# A nanobody against Cupriavidus carbonic anhydrase

Target, carbonic anhydrase from Cupriavidus: MEVVKRLILENRAWASETLARDPEGFARLSAGQAPAVLWIGCSDSRVPAELITNAEPGDFFVHRNIANLVVEHDPSLMSVLQYAVEVLKVDNIIVCGHRGCGGVRAALARVPDLPHVDARLDSLRQVYRHHCRELDALPDDDARVERLVELNAVAQVERLAALPLIRQAWDNGRPLQLHAWVYDLHTGLLDQRHSIAPAPASALAA

Starting nanobody, numbered sequentially along the chain: EVQLVESGGGVVQPGGSLRLSCVASRITFRPLAMAWYRQTPGNQRDWLATILGDRWKQYADSVKGRFTVSRDNAKNTVYLQMNSLRPEDTALYYCRDPLHDYWGQGTLVTVSS

Predicted complex (target, then binder):
């Protein structure tokens, strides 16, 4: 059976089983969406946001790209970000990297035969250069790559925090929190590396 | 300052083999990635191969199956084994640390009958 035809059959089975478990579920979803989270993850097929968090349809607004990058000149990312913040009014944005990321290895290898991938990964090479003293001091090559995965997730959250869109949301009093997570393919567990929250309103008291 | 020095170039007949070496000197760390490029007159440098760590290797389609990259970390040396050489492989060959953007001066390979 062709893969595409099998996927349609599996979808029909899934819809029937879902309806049997929750007869009103599809009707509720068709009324609109109100996700609490924007997930910015890697395109890696092994890291599906909803499955690894036991989430349901409608729980996440999702963007994925190679190496979970935040690039201000990327209209695909920026449109998702604007809609999540200004229309859906999510209170949490998660940048989730993962261990063993092929995009991280590709950036470090610099494979010019993939020009679209290579150009996108300049952002990640900048993260390496910013942290090169720490990374070059690590004796184990796998440790260097895995540390860069962590530093990248943190760096992308820091880039989010600097975006005018995010700063304006905070200036308007939004309780928007930014999180850097790393998923471990060996354990199935999420590791929280960093969080950025708005300054408390009472911080102006002298 | 880091210095990359290529060697092993020379003149070889078509079908022959050469092994290029690239030694990193004045370096206080082991480069995570090392790459080989080549350049013909009037053209840009073409990427050939990259080694990341000890095991992860990538090759340009033009050299896949004929060229092998390897390294000896104890000597801070990276190698390019070139087999089944063709006249179009004639070029100046460079090694590079792509993460720190260090380049060698190049070694000339000439493949002619």
């Amino acid at each position: 059976m062709e893969v595409v035809k099998r996927l349609i059959l599996e979808n029909r089975a899934w819809a029937s089983e879902t309806l049997a478990r929750d007869p009103e579920g599809f009707a509720r979803l068709s009324a609109g969406q109100a996700p609490a989270v924007l997930w910015i993850g890697c395109s890696d097929s092994r890291v599906p946001a909803e499955l690894i968090t036991n989430a349901e349809p409608g729980d996440f607004f999702v963007h994925r790209n190679i190496a979970n990058l935040v690039v201000e000149h990327d209209p695909s990312l920026m449109s998702v970000l604007q809609y999540a913040v200004e229309v859906l009014k999510v209170d949490n944005i998660i940048v989730c990297g993962h261990r063993g990321c092929g995009g991280v290895r590709a950036a470090l290898a610099r494979v010019p035969d993939l020009p679209h991938v290579d150009a996108r990964l300049d952002s990640l090479r900048q993260v390496y250069r910013h942290h090169c003293r720490e990374l070059d001091a690590l004796p184990d090559d796998d440790a260097r790559v895995e540390r860069l995965v962590e530093l990248n997730a943190v760096a992308q959250v820091e880039r989010l925090a600097a975006l005018p869109l995010i700063r304006q949301a905070w200036d308007n009093g939004r309780p928007l929190q930014l999180h850097a997570w790393v998923y471990d393919l060996h354990t199935g567990l999420l590791d929280q590396r960093h969080s950025i929250a708005p300054a408390p309103a009472s911080a102006l008291a002298a | 300052e880091v210095q990359l020095v290529e060697s092993g170039g020379g003149v070889v007949q078509p079908g022959g083999s050469l092994r290029l070496s690239c030694v990193a000197s004045r370096i206080t760390f082991r480069p995570l990635a090392m790459a080989w490029y080549r350049q013909t007159p009037g053209n840009q440098r073409d990427w050939l191969a990259t080694i990341l760590g000890d095991r992860w290797k990538q090759y340009a389609d033009s050299v896949k199956g004929r060229f092998t990259v390897s390294r000896d970390n104890a000597k801070n040396t990276v190698y390019l084994q070139m087999n089944s050489l063709r006249p179009e492989d004639t070029a100046l060959y460079y090694c590079r640390d792509p993460l720190h953007d260090y380049w060698g001066q190049g070694t000339l390979v000439t493949v002619s009958s």

All structures and outcomes here come from computation, and no affinity has been measured.

## R30H and L32K

The expectation is that R30H with L32K weakens binding relative to the starting design. In the binder's CDR1, R30 forms a salt bridge with target D141 and hydrogen bonds with P139 and R144, while L32 rests against D141 and R144. The variant cannot be placed reliably on the target. Histidine probably cannot replace the salt bridge, and lysine would bring a positive charge close to R144.

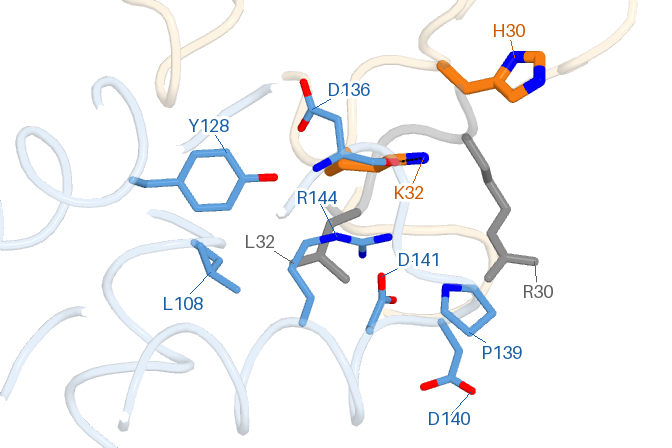
L32K and R30H near target D141 and R144, with old side chains gray, new ones orange and target residues blue. These views use one predicted model apiece and draw its polar contacts as dashes; the text follows the consensus of the predictions, so the two can differ.

## F29H and T50H

F29H with T50H makes predicted binding weaker. Binder F29 in CDR1 lies against target D136, and T50 in CDR2 both touches target A109 and hydrogen bonds to its backbone. No dependable pose emerges. A ring may be too bulky for the threonine's place, though either mutation could be responsible.

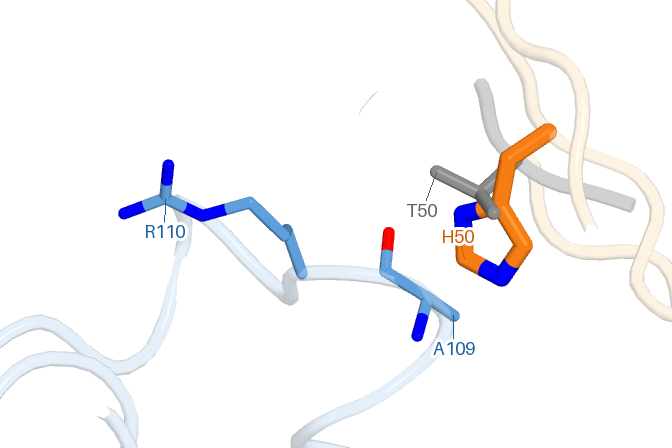
T50H beside target A109 and R110.

## R30H, T50R and L99R

With R30H, T50R and L99R, the binder is predicted to underperform the starting design. The mutations alter the contacts of binder R30 and T50 and replace CDR3's L99, which sits against target L108 and Y128. The binding mode becomes uncertain. A charged arginine seems poorly suited to that hydrophobic patch.

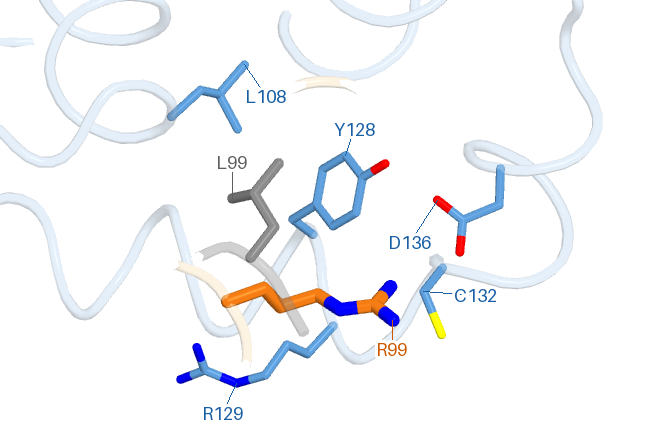
L99R laid onto the earlier design's pose, near target L108 and Y128.

## F29P and L32D

Put simply, F29P with L32D makes the binder stick less tightly in the prediction. Its position on the target is unresolved. Proline removes the ring that meets target D136 and may distort CDR1, while aspartate would put a negative charge next to target D141.

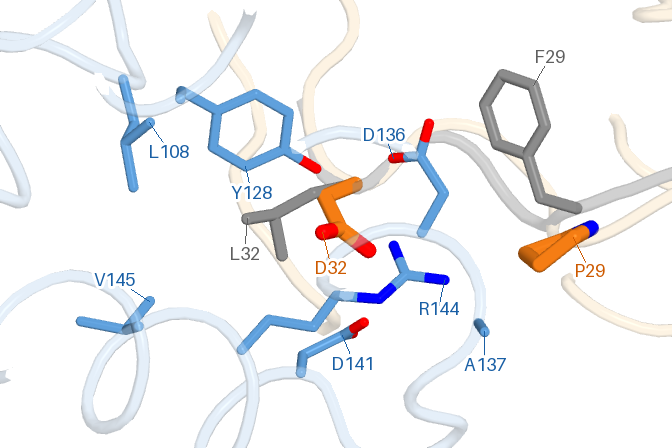
L32D and F29P laid onto the earlier design's pose, near target D136, D141 and R144.

## L52T and R96S

Following L52T and R96S, modelled binding is reduced. Binder L52 in CDR2 contacts target L108, and R96 in CDR3 lies near the like-charged target R110. Removing that repulsion looks helpful, yet no convincing complex forms. The smaller, more polar threonine may cover L108 poorly, or R96 may support its own loop.

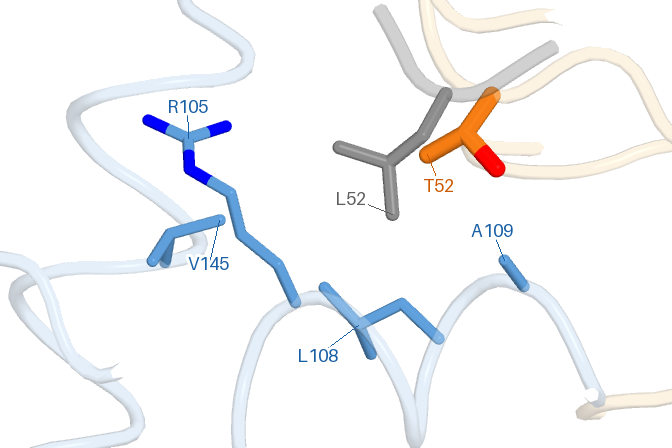
L52T near target L108 and A109.

## L52R and R55Y

For the L52R and R55Y variant, predicted affinity declines. It has no trustworthy pose. One CDR2 mutation puts a charge where leucine meets target L108, and the other removes binder R55's salt bridge with target D142. Either could be costly.

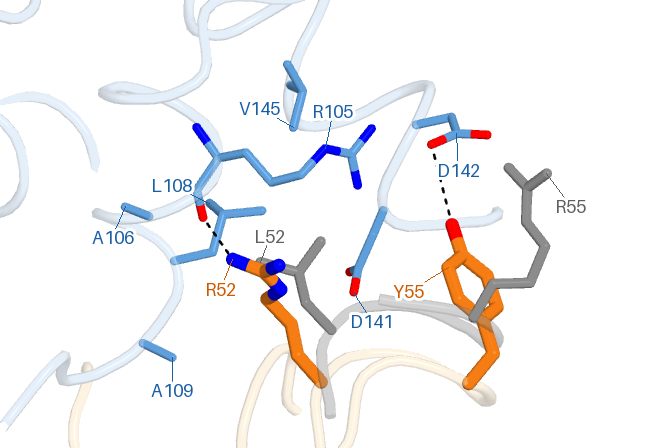
L52R and R55Y near target L108, D141 and D142.

## F29Y, W56L and H100W

My guess from the prediction is that F29Y, W56L and H100W together weaken binding. Originally, binder F29 touches target D136, W56 in CDR2 leans on target R105, and H100 in CDR3 hydrogen bonds to D136. The variant finds no clear placement. Leucine offers R105 less surface, and tryptophan may be too large at position 100.

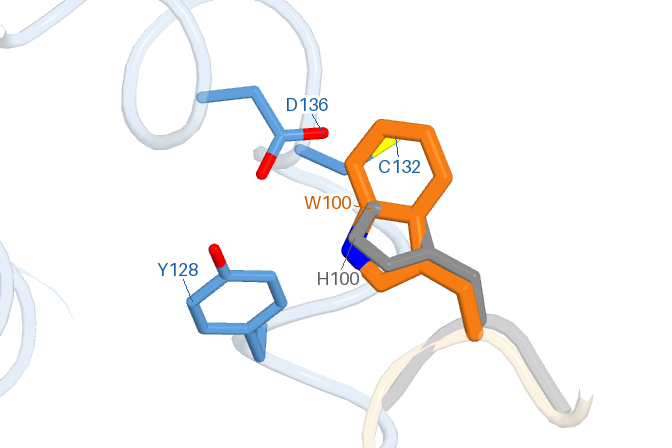
H100W laid onto the earlier design's pose, near target Y128, C132 and D136.

## F29L and L32V

F29L with L32V makes computed binding weaker, so the starting design remains the best design so far. Both CDR1 side chains stay hydrophobic but shrink, and the pose is again uncertain. Contact with target D136, D141 and R144 may therefore require bulk as well as nonpolar character.

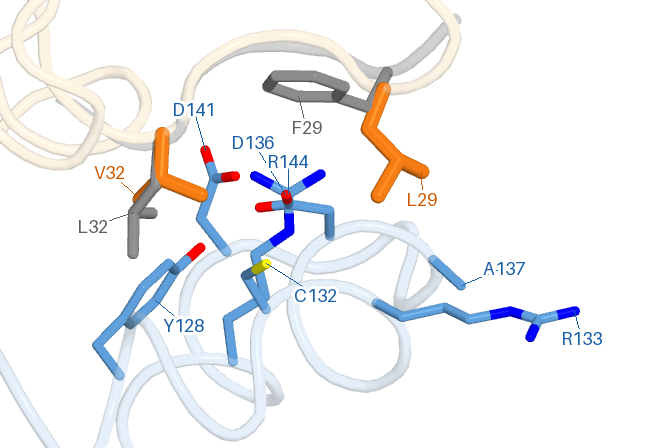
L32V and F29L laid onto the earlier design's pose, near target D136, D141 and R144.

## F29Y, P98N and H100F

With F29Y, P98N and H100F, the binder is predicted to outperform the starting design by a wide margin. Binder P98 in CDR3 merely rests on target R110. N98 keeps that contact, hydrogen bonds to the backbone of target L108 and A109, and bonds to R110 through its own backbone. Its amide plausibly suits the exposed backbone where this target helix ends.

Binder F100 gives up histidine's bond to target D136 and settles against Y128, R129 and C132, while Y29 only grazes C132 and D136. Elsewhere, binder L32 gains contact with target L108 and Y128, and R30 trades its bond to P139 for one to D136. The CDR3 changes look most important, although none is isolated. All three mutations carry forward.

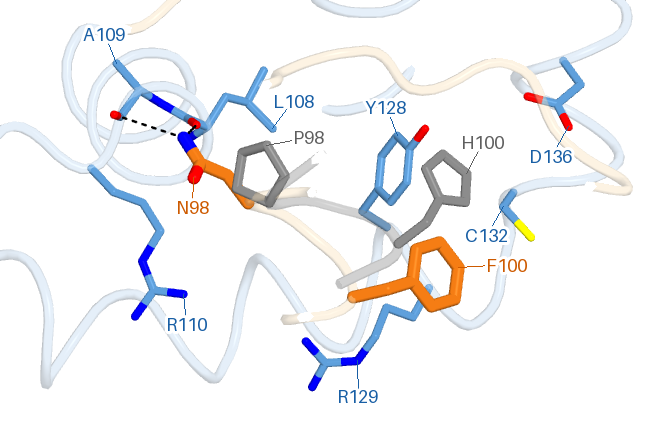
P98N and H100F against target L108, A109, R110, Y128, R129 and C132.

## A33I and L52Q

Put simply, A33I with L52Q is expected to make the binder stick far less tightly than the best design so far. Binder A33 in CDR1 and L52 both touch target L108, and replacing them leaves no reliable pose. Isoleucine may crowd a space that fits a methyl group, while glutamine is another polar substitute at position 52.

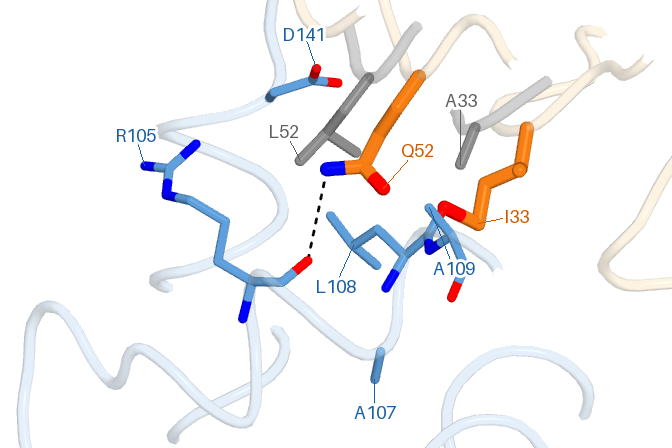
L52Q and A33I around target L108 and A109.

## L32F and L99I

Following L32F and L99I, predicted binding is enhanced. Binder L32 touches target L108 and Y128, and F32 extends that reach to D141, R144 and V145. Binder I99 loses leucine's contact with target R125 but retains L108, Y128 and a backbone hydrogen bond to R129.

Binder R55 now forms a salt bridge with target D142, while R30 loses its bridge to D141 and F100 loses contact with Y128. The broad ring at position 32 is the likelier source of the gain, consistent with the poorer variants carrying lysine, aspartate or valine there. Both mutations are kept.

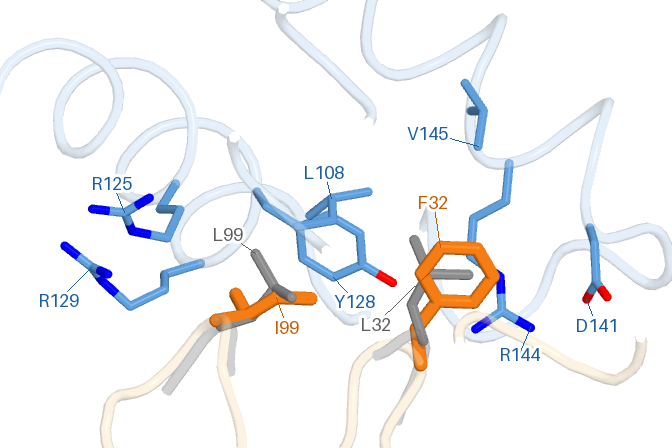
L32F and L99I among target L108, Y128, R129, R144 and V145.

## N98G and F100M

For the N98G and F100M variant, modelled affinity declines sharply against the best design so far. Binder G98 loses all of asparagine's hydrogen bonds and only brushes target R110 and R125. Binder M100 still meets target R129 but no longer C132. Contacts also disappear at binder A33, L52 and R55, suggesting that these CDR3 positions help seat the other loops.

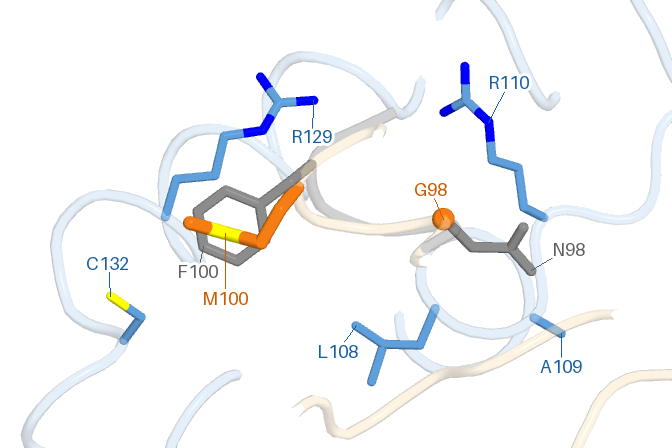
N98G and F100M near target L108, A109, R110, R129 and C132.

## R30V, R55Q and I99Y

The expectation is that R30V, R55Q and I99Y together weaken binding greatly. No credible pose remains. Valine cannot make binder R30's hydrogen bonds to the backbone of target D136 and L138, and glutamine cannot form R55's salt bridge with target D142. Tyrosine may also overfill the space beside target L108 and Y128.

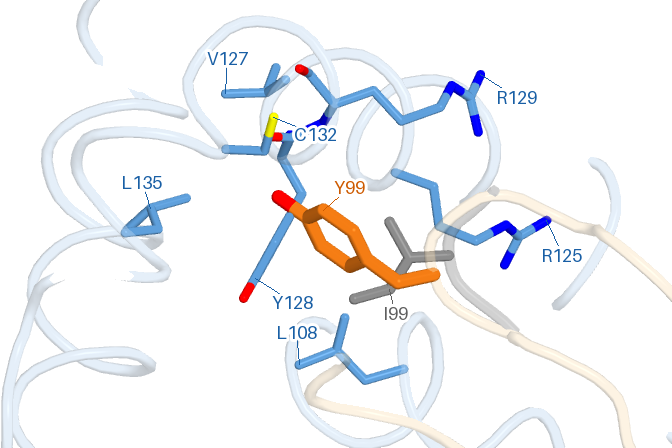
I99Y laid onto the earlier design's pose, near target L108, Y128 and R129.

## P31L and Q58R

P31L with Q58R makes predicted binding stronger than that of the best design so far. Position 31 in CDR1 has no lasting target contact before or after. In CDR2, Q58 just skims target V111, and R58 has no consistent partner. Binder R30 now rests on target D136 and bonds to it through its own backbone instead of its side chain. These contacts do not explain the gain, though removing proline might let CDR1 adjust. Both mutations carry forward.

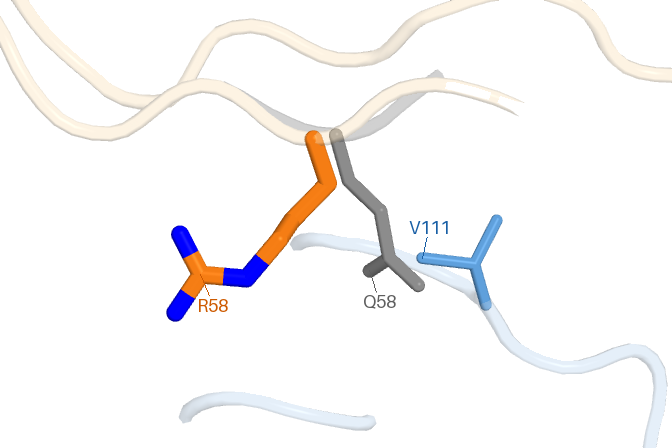
Q58R near target V111.

## A33D and W56F

With A33D and W56F, the binder is predicted to fall far short of the best design so far. The complex is no longer well defined. Aspartate would press a charge against target L108, and phenylalanine probably covers less of target R105 and A109 than binder W56 does.

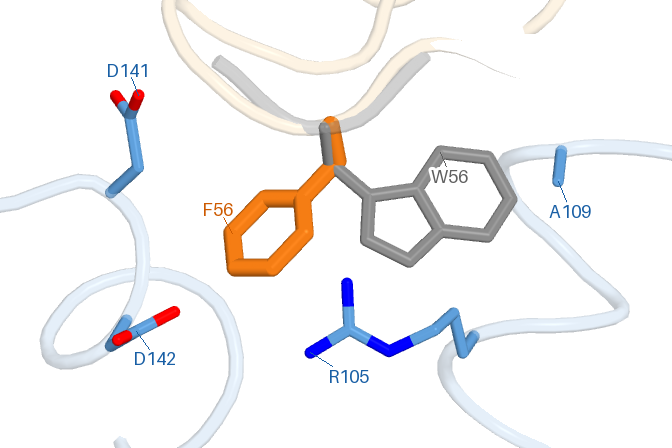
W56F near target R105 and A109.

## N98P and F100H

Put simply, N98P with F100H makes the binder stick much less tightly in the prediction. Both CDR3 positions return to their starting residues. Binder P98 touches target R110 without asparagine's hydrogen bonds, and H100 exchanges contact with target R129 and C132 for a bond to D136. Binder F32 also loses target V145, and new contacts at Y29, R30 and W47 do not compensate. Because Y29 stays, this step supports the importance of the N98 and F100 pair without separating them.

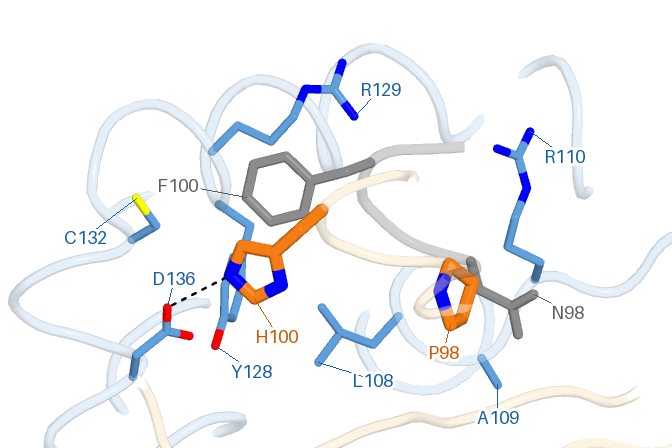
N98P and F100H near target A109, R110, R129, C132 and D136.

## The resulting design

The best design overall carries F29Y, P31L, L32F, Q58R, P98N, L99I and H100F. It has a confidently modelled interface and is predicted to bind far better than the starting nanobody.

Final sequence: EVQLVESGGGVVQPGGSLRLSCVASRITYRLFAMAWYRQTPGNQRDWLATILGDRWKRYADSVKGRFTVSRDNAKNTVYLQMNSLRPEDTALYYCRDNIFDYWGQGTLVTVSS

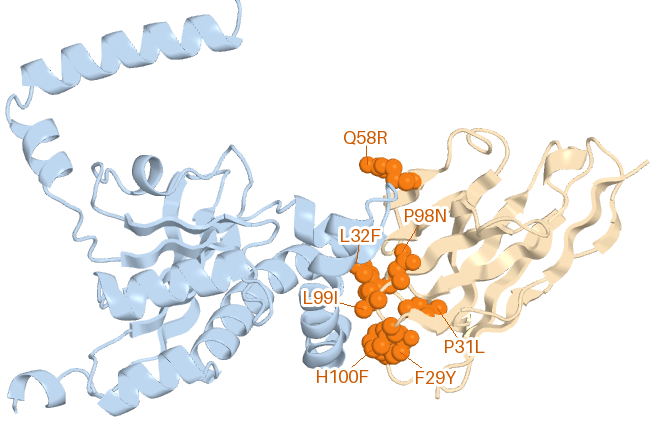
The whole final complex, with the target pale blue, the binder pale orange and side chains that differ from the start as orange spheres.

## What this target wants from a binder

The predictions favor nonpolar cover over target L108 and Y128. The binder supplies it with a broad ring at 32, a small side chain at 33, and aliphatic residues at 52 and 99. They also favor an amide at binder 98 that bonds to the backbone of target L108 and A109, paired with phenylalanine at 100 against target R129 and C132. Binder T50 at target A109, W56 at R105 and R30 at D136 are worth retaining, and binder D101 adds a salt bridge with target R110.

The predictions argue against charged or polar residues around target L108 at binder 32, 33, 52 and 99, bulkier residues at 33 and 50, and smaller ones at 56. Every step combines mutations, so these preferences remain inferences, with the firmest support for keeping N98 and F100 together.